# Changing a minibinder against a Mop domain-containing protein

The starting design is a helical minibinder of 77 residues, and the prediction cannot say with confidence how it sits on its target, a Mop domain-containing protein. Nothing here has been assayed: all structures and effects on binding are computed.

Target sequence, possibly one domain of the protein: MKISARNQIVGKVSEIKNGPVNSEVIVATTGGDQIVSVITNSAVVSLGLKVGSEAVCIFKAQSVLLAKADIALAVSARNKIKGTISEIKDGAVNCEVIIATAGGLNVTAIVTEDAKKELSLAKGDTVYAIIKASSILVGAN

Starting design: SKKYSGLSRDEKFKVLARLVREAAERDGDEDADDDIKVKEGYKKSPAAFQNLIDWLRDWADEFPEDFSEEFKAFLNS

Predicted starting complex, target first:
């Protein structure tokens, strides 16, 4: 069991959309993937984030939902990252699933063994990693 | 009174960093120092630090077994 966030993705801030309390920060990876985070306006200021800033997006593997590509998704989550399952590491209760995007990004999910069975997850499957923007911290690098 | 009440934000971050490192050593987690460096940006203001604490509380609520009893007490102080 690891306490550090399993997903730590480096990129550059491509957009900041300021709201009244929170801001949406969009980070673009060199491979063309985009990660959307929602953090407080105070965090944006404290971190000195601006368009062009190098940033690290961090989120827990437990915060990643997996869905098959052929499922009609009425999900409003800001992050829907298409990829291919490259590895499944089974455990007693949970399994670790690693998803590779076309842009070379790896995303790690932890799902229950029951969810793996219900979704029929297998290496080579095309899936979407679904992450709420509020579940992603962004750090300045 | 609570064990961590009265600590400055910097002192609280030092406690957080120690708790992360202790958990990492037990679990063989080699990513802890990089994880802590990312989180350091959040100690710069009270609101940013609260954002980090709330993020960790959500994790501890969902997966309490990932956190020691001291860690959970710290997050709820």

Each mutant is made from, and compared with, the working design, meaning the best one so far. All changes are in the binder.

## D31M/D35E/S45D

This mutant comes out behind the start in the prediction. D31M and D35E are in helix 2, and S45D adds a charge to the following loop. Neither design has a reliable placement, so contacts cannot explain the result.

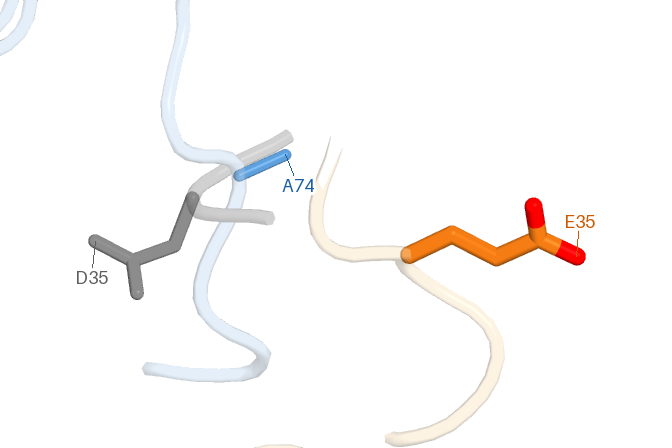
D35E near target A74, with the old binder laid onto the new pose, the old side chain gray, the new one orange and the target blue. Each close-up shows one of several predicted models, with close polar atoms joined by dashes; a bond that most other predictions lack is treated as absent in the text.

## D31M/K39F

With D31M/K39F, predicted binding is improved. The binder now has a defined pose, with helix 2 resting M31 against target R6 and F39 against target L137. Phenylalanine plausibly suits that leucine better than a charged lysine does. D31M also appeared in the previous mutant, which hints that K39F matters, but neither is tested alone. This becomes the working design.

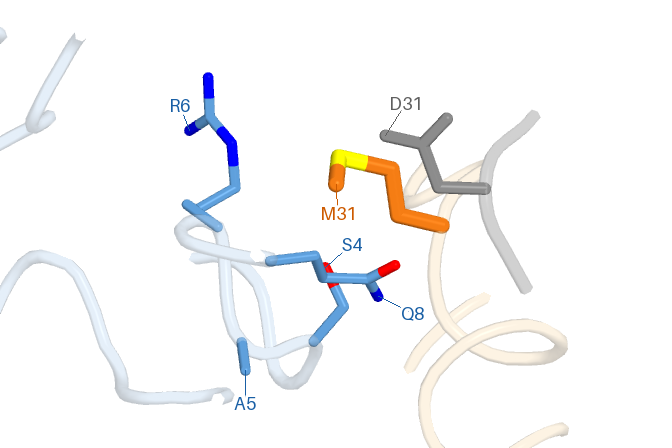
D31M with target S4, A5, R6 and Q8.

## G41Q/D66E

The pair G41Q/D66E is predicted to be harmful. In the working design, G41 in helix 2 only grazes target S46 and L47. Loop residue D66 lies against target M1, forms a salt bridge to K60 and hydrogen-bonds to Q62. The mutant's placement is uncertain, perhaps because glutamate keeps the charge but alters its reach.

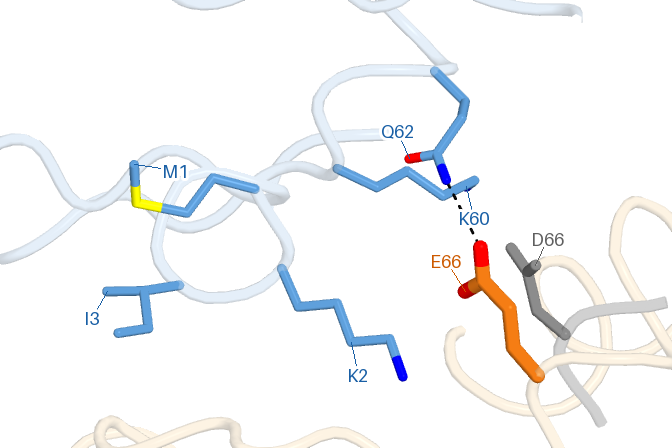
D66E with target M1, K60 and Q62.

## D66F/F67K

Predicted binding is reduced by these neighboring loop changes. F66 takes over the contact that F67 made with target I3, while K67 finds no lasting partner. The polar links from D66 to target K60 and Q62 disappear, as do helix 1 contacts with target M1 and I3. New interactions with target R6 apparently do not compensate.

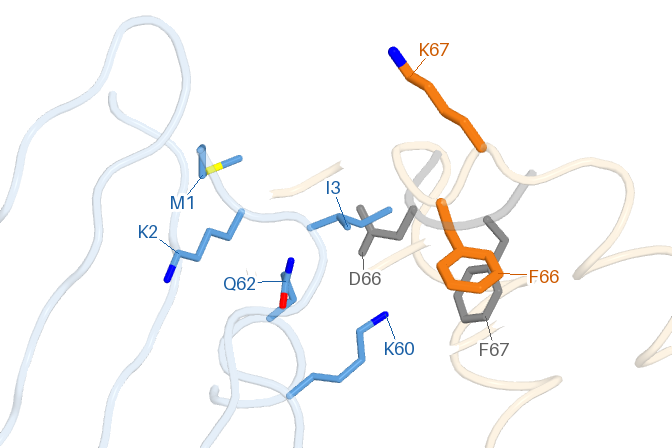
D66F/F67K with target M1, I3, K60 and Q62.

## G28W/L52I/W59K

This mutant is expected to be a much weaker binder, and it has no dependable pose. Loop residue G28 and L52 in helix 3 had only marginal contacts, but W59, also in helix 3, covered target I3, S4, A5 and K60. Lysine there would remove aromatic surface and bring a positive charge near target K60. Replacing a flexible glycine with tryptophan could also strain the loop.

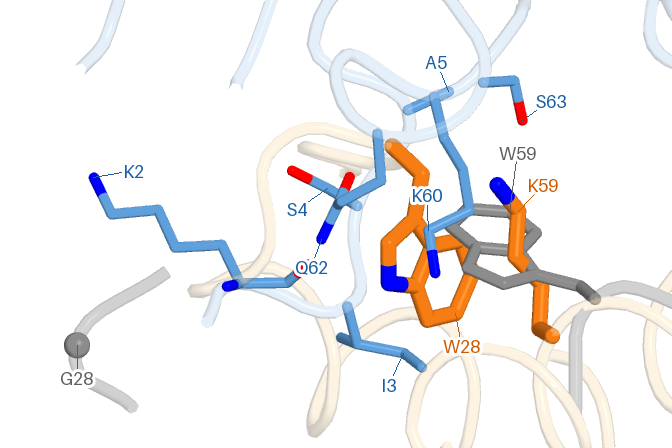
W59K and G28W laid onto the earlier design's pose, with target K2, I3, S4, A5 and K60.

## F39R/F67Y

F39R/F67Y comes out behind in the prediction. Both phenylalanines had hydrophobic partners, target L137 for F39 and target I3 for F67. The pose becomes uncertain, possibly because a charge or a hydroxyl is costly to bury against these nonpolar side chains.

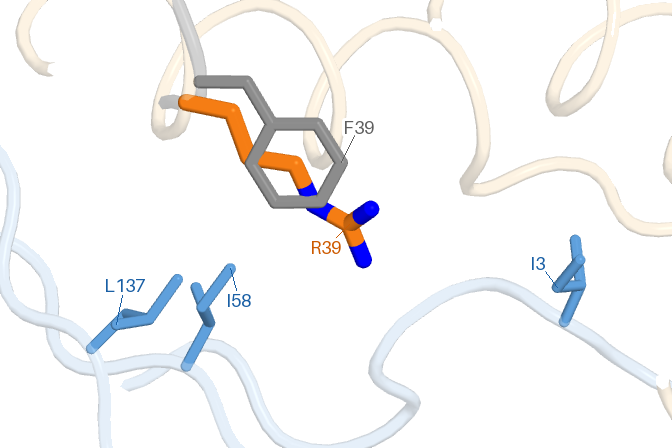
F39R with target I3, I58 and L137.

## D35S/A48W/D66S

Together these changes are predicted to be very harmful, and the binder is no longer reliably placed. D35 had hydrogen bonds to target Q8 and the A5 backbone, and D66 paired with target K60. Short, neutral serines may not maintain those links. In helix 3, A48 sat against target A43, where tryptophan may not fit.

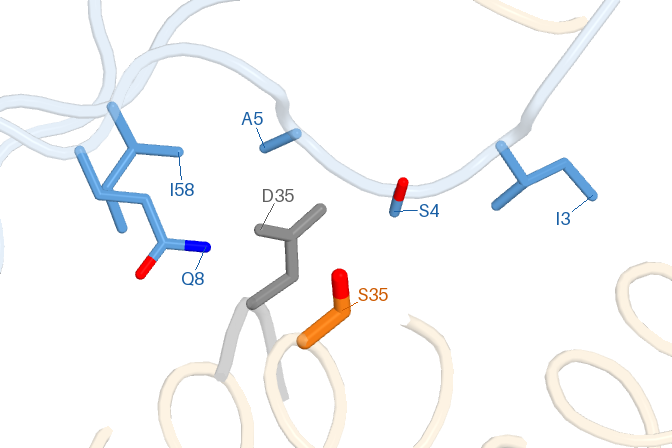
D35S with target S4, A5 and Q8.

## D35E/W59Y

The D35E/W59Y mutant is expected to be a stronger binder. E35 keeps the contact with target S4 and the hydrogen bond to the A5 backbone, and trades the Q8 hydrogen bond for a salt bridge to K60. The smaller Y59 still lies against target K60 but gives up I3, S4 and A5, and binder D27 and D29 lose some contacts with the target's N-terminus.

Glutamate's extra reach may outweigh these losses. However, D35E is not isolated here and was also in the unsuccessful first mutant, so any benefit may depend on context. Both changes are carried forward.

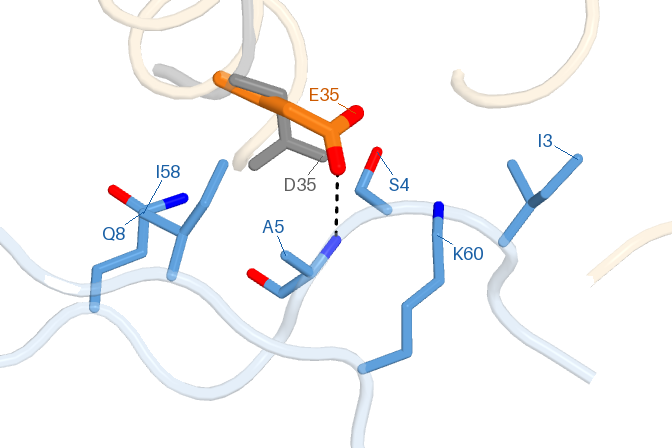
D35E with target S4, A5, Q8 and K60.

## N51A/F71Y

Predicted binding is greatly reduced with N51A/F71Y. From helix 3, N51 touched target I39 and T40 and hydrogen-bonded to both the backbone and side chain of T40. Alanine merely brushes T40, and binder W55 also loses its packing against target S135. Y71 in helix 4 still meets target I3, so the missing asparagine is the likelier cause.

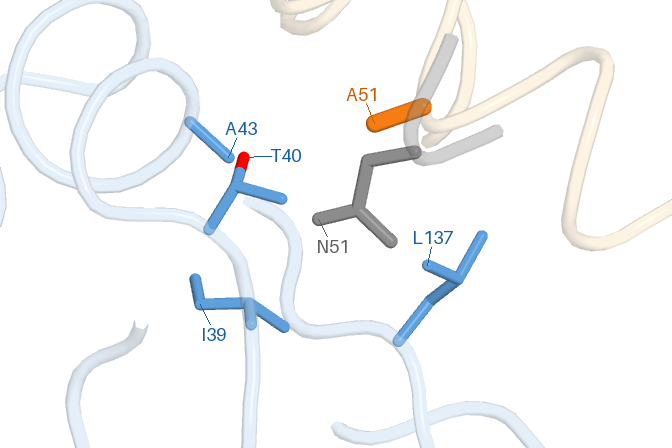
N51A with target I39, T40, A43 and L137.

## Y42K/F67Y

This pair comes out far behind in the prediction, with no trustworthy placement. Y42 in helix 2 nestled among target A43, L47, L137 and V138 and hydrogen-bonded to the V138 backbone. Lysine is probably a poor substitute in such a hydrophobic patch. F67Y, beside target I3, may contribute as well.

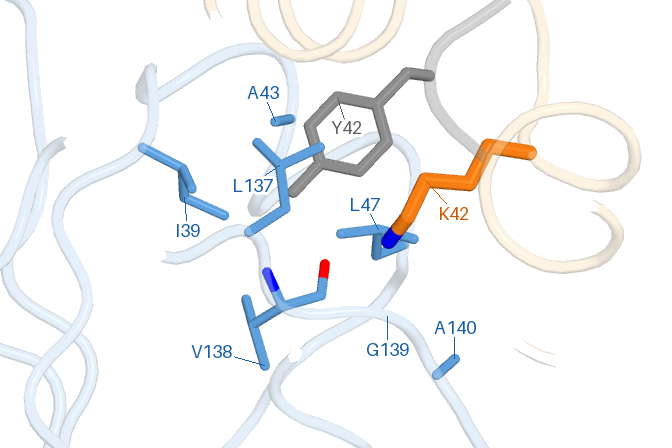
Y42K laid onto the earlier design's pose, with target A43, L47, L137 and V138.

## D34S/G41Q/S45D

This combination is predicted to be helpful. In helix 2, S34 hydrogen-bonds to target Q8, which D34 hardly reached. Q41 extends to target L47, G139 and A140 and hydrogen-bonds to the A140 backbone, where glycine offered almost no contact. D45, like S45, only skims target S42 and S46. Elsewhere, binder E35 gains a hydrogen bond to target S4, and binder K44 loses its packing against target S46.

The new contacts at 34 and 41 are a plausible explanation, although G41Q and S45D each appeared in an earlier mutant that fell behind. All three changes enter the working design.

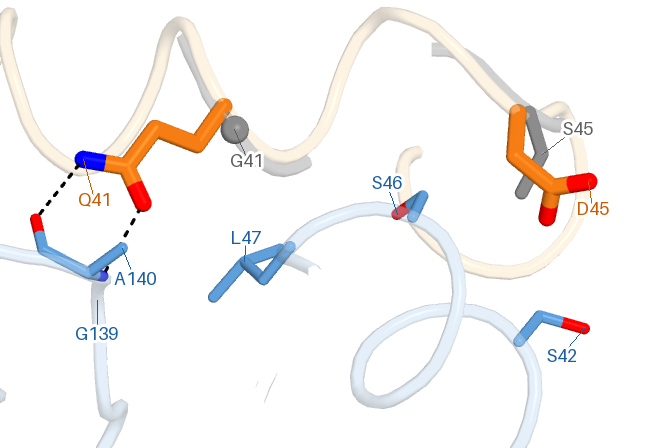
G41Q and S45D with target S42, S46, L47, G139 and A140.

## D29S/N51S/D66I

Here predicted binding is sharply reduced. In the loop before helix 2, S29 keeps a hydrogen bond to target S4 but loses the bond to its backbone and the packing against K2 and S4. S51 still touches target T40, without the backbone hydrogen bond or the I39 contact. I66 meets target M1 and I3, just as D66 does by this stage.

Binder E35 and F39 also lose contacts, with target S4 and I58 respectively, while D27 gains a hydrogen bond to the target I3 backbone. The pattern suggests that the serines are too short.

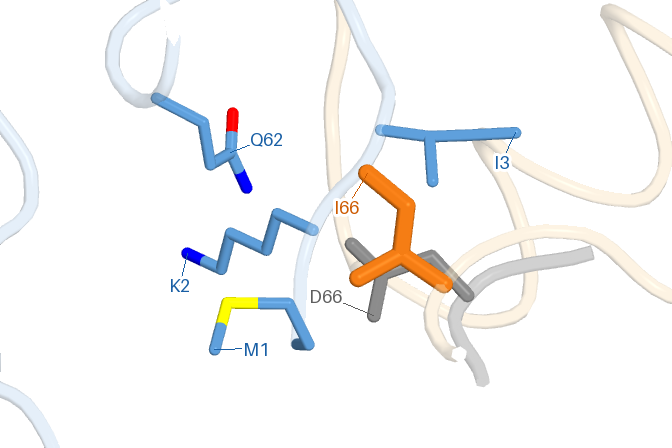
D66I with target M1, K2, I3 and Q62.

## D29S/Q41R/F63L

This mutant is expected to be a far weaker binder, and its position on the target is unresolved. The changes affect D29 at target K2 and S4, Q41 at target L47, G139 and A140, and loop residue F63 at target Q62. Arginine may fit less well than glutamine, but D29S recurs too, so the cause cannot be assigned.

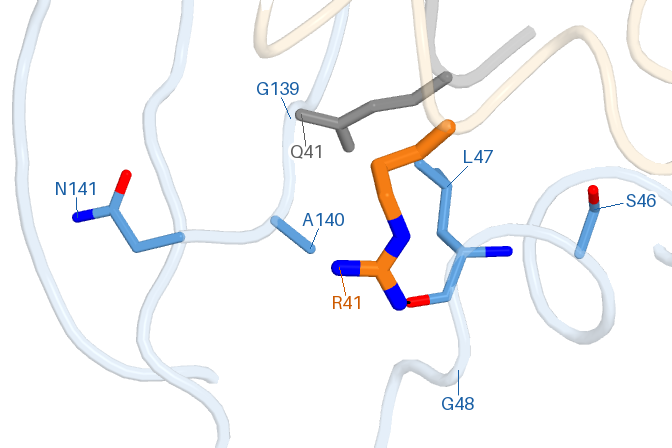
Q41R with target L47, G139 and A140.

## D29P/A47G/L52E

These changes are predicted to be strongly harmful, and no convincing pose remains. Proline cannot offer the hydrogen bonds that D29 made to target S4. A47 and L52 scarcely touched the target, but glycine could destabilize helix 3, and E52 would put a charge near target L137.

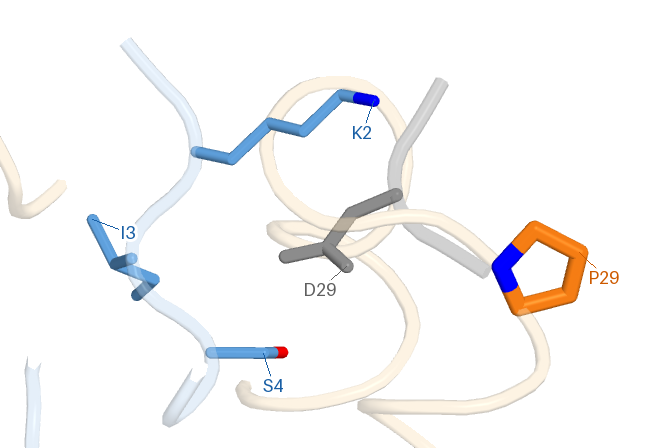
D29P laid onto the earlier design's pose, with target K2, I3 and S4.

## Y42R/L56I/Y59F

The prediction puts this mutant far behind and cannot place it reliably. Arginine removes the Y42 ring from its hydrophobic patch. In the working design, Y59 now touches target I3, K60 and Q62, with a hydrogen bond to Q62 that a phenylalanine side chain cannot make. L56 in helix 3 only grazed target K60, so the two tyrosines are the more obvious suspects.

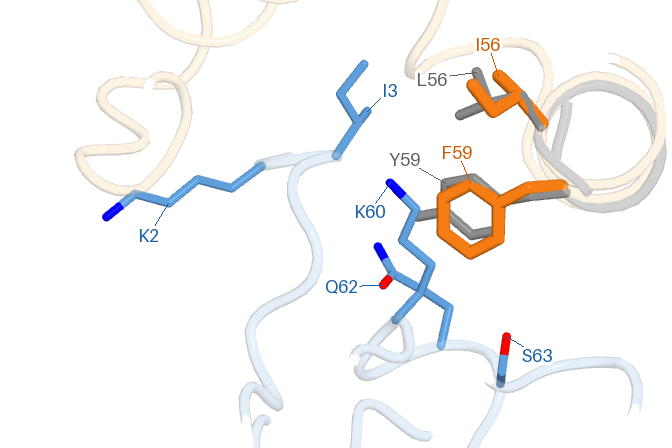
Y59F and L56I laid onto the earlier design's pose, with target I3, K60 and Q62.

## D29Y/Y42I/A48Y

Predicted binding is much reduced with this set, and the pose is again uncertain. Isoleucine is hydrophobic but cannot reproduce the hydrogen bond from Y42 to the target V138 backbone. The new tyrosines may also be too bulky where D29 met target K2 and S4 and where A48 met target A43.

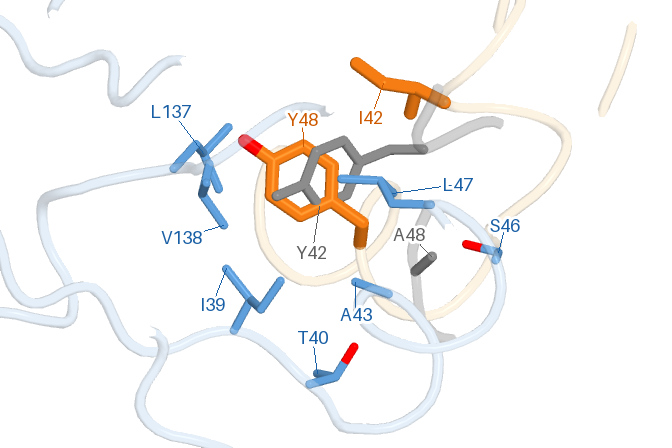
A48Y and Y42I laid onto the earlier design's pose, with target A43, L47, L137 and V138.

## The resulting design: D31M/D34S/D35E/K39F/G41Q/S45D/W59Y

The best design is the one reached with D34S/G41Q/S45D, on top of D31M/K39F and D35E/W59Y. It comes out far ahead of the start in the prediction, and its interface is modelled with confidence.

Final sequence: SKKYSGLSRDEKFKVLARLVREAAERDGDEMADSEIKVFEQYKKDPAAFQNLIDWLRDYADEFPEDFSEEFKAFLNS

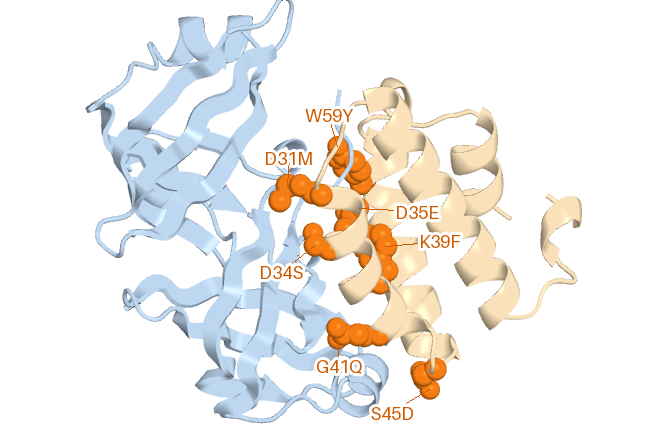
The whole final complex, with the target pale blue, the binder pale orange and side chains that differ from the start as orange spheres.

## What this target wants from a binder

Every mutant combines changes, so preferences at single positions are inferred. The predictions favor aromatic side chains over the target's hydrophobic surface: binder F39 and W55 on I58 and L137, and binder Y42 on A43, L47 and L137. Binder F67 and F71 cover target I3, Y59 lies along target K60 and bonds to Q62, and M31 rests on target R6 and Q8.

Around these, the predictions favor polar side chains of suitable length, often reaching the target's backbone. Binder D29 bonds to target S4, S34 to Q8, Q41 to A140 and N51 to T40, while E35 links the target A5 backbone with the charge of K60.

They argue against positive charges at binder positions 39, 42, 59 and 67, shorter side chains at 29 and 51, and bulky rings in place of A48. Every mutant that replaces D66 also falls behind, so aspartate is the safer choice there.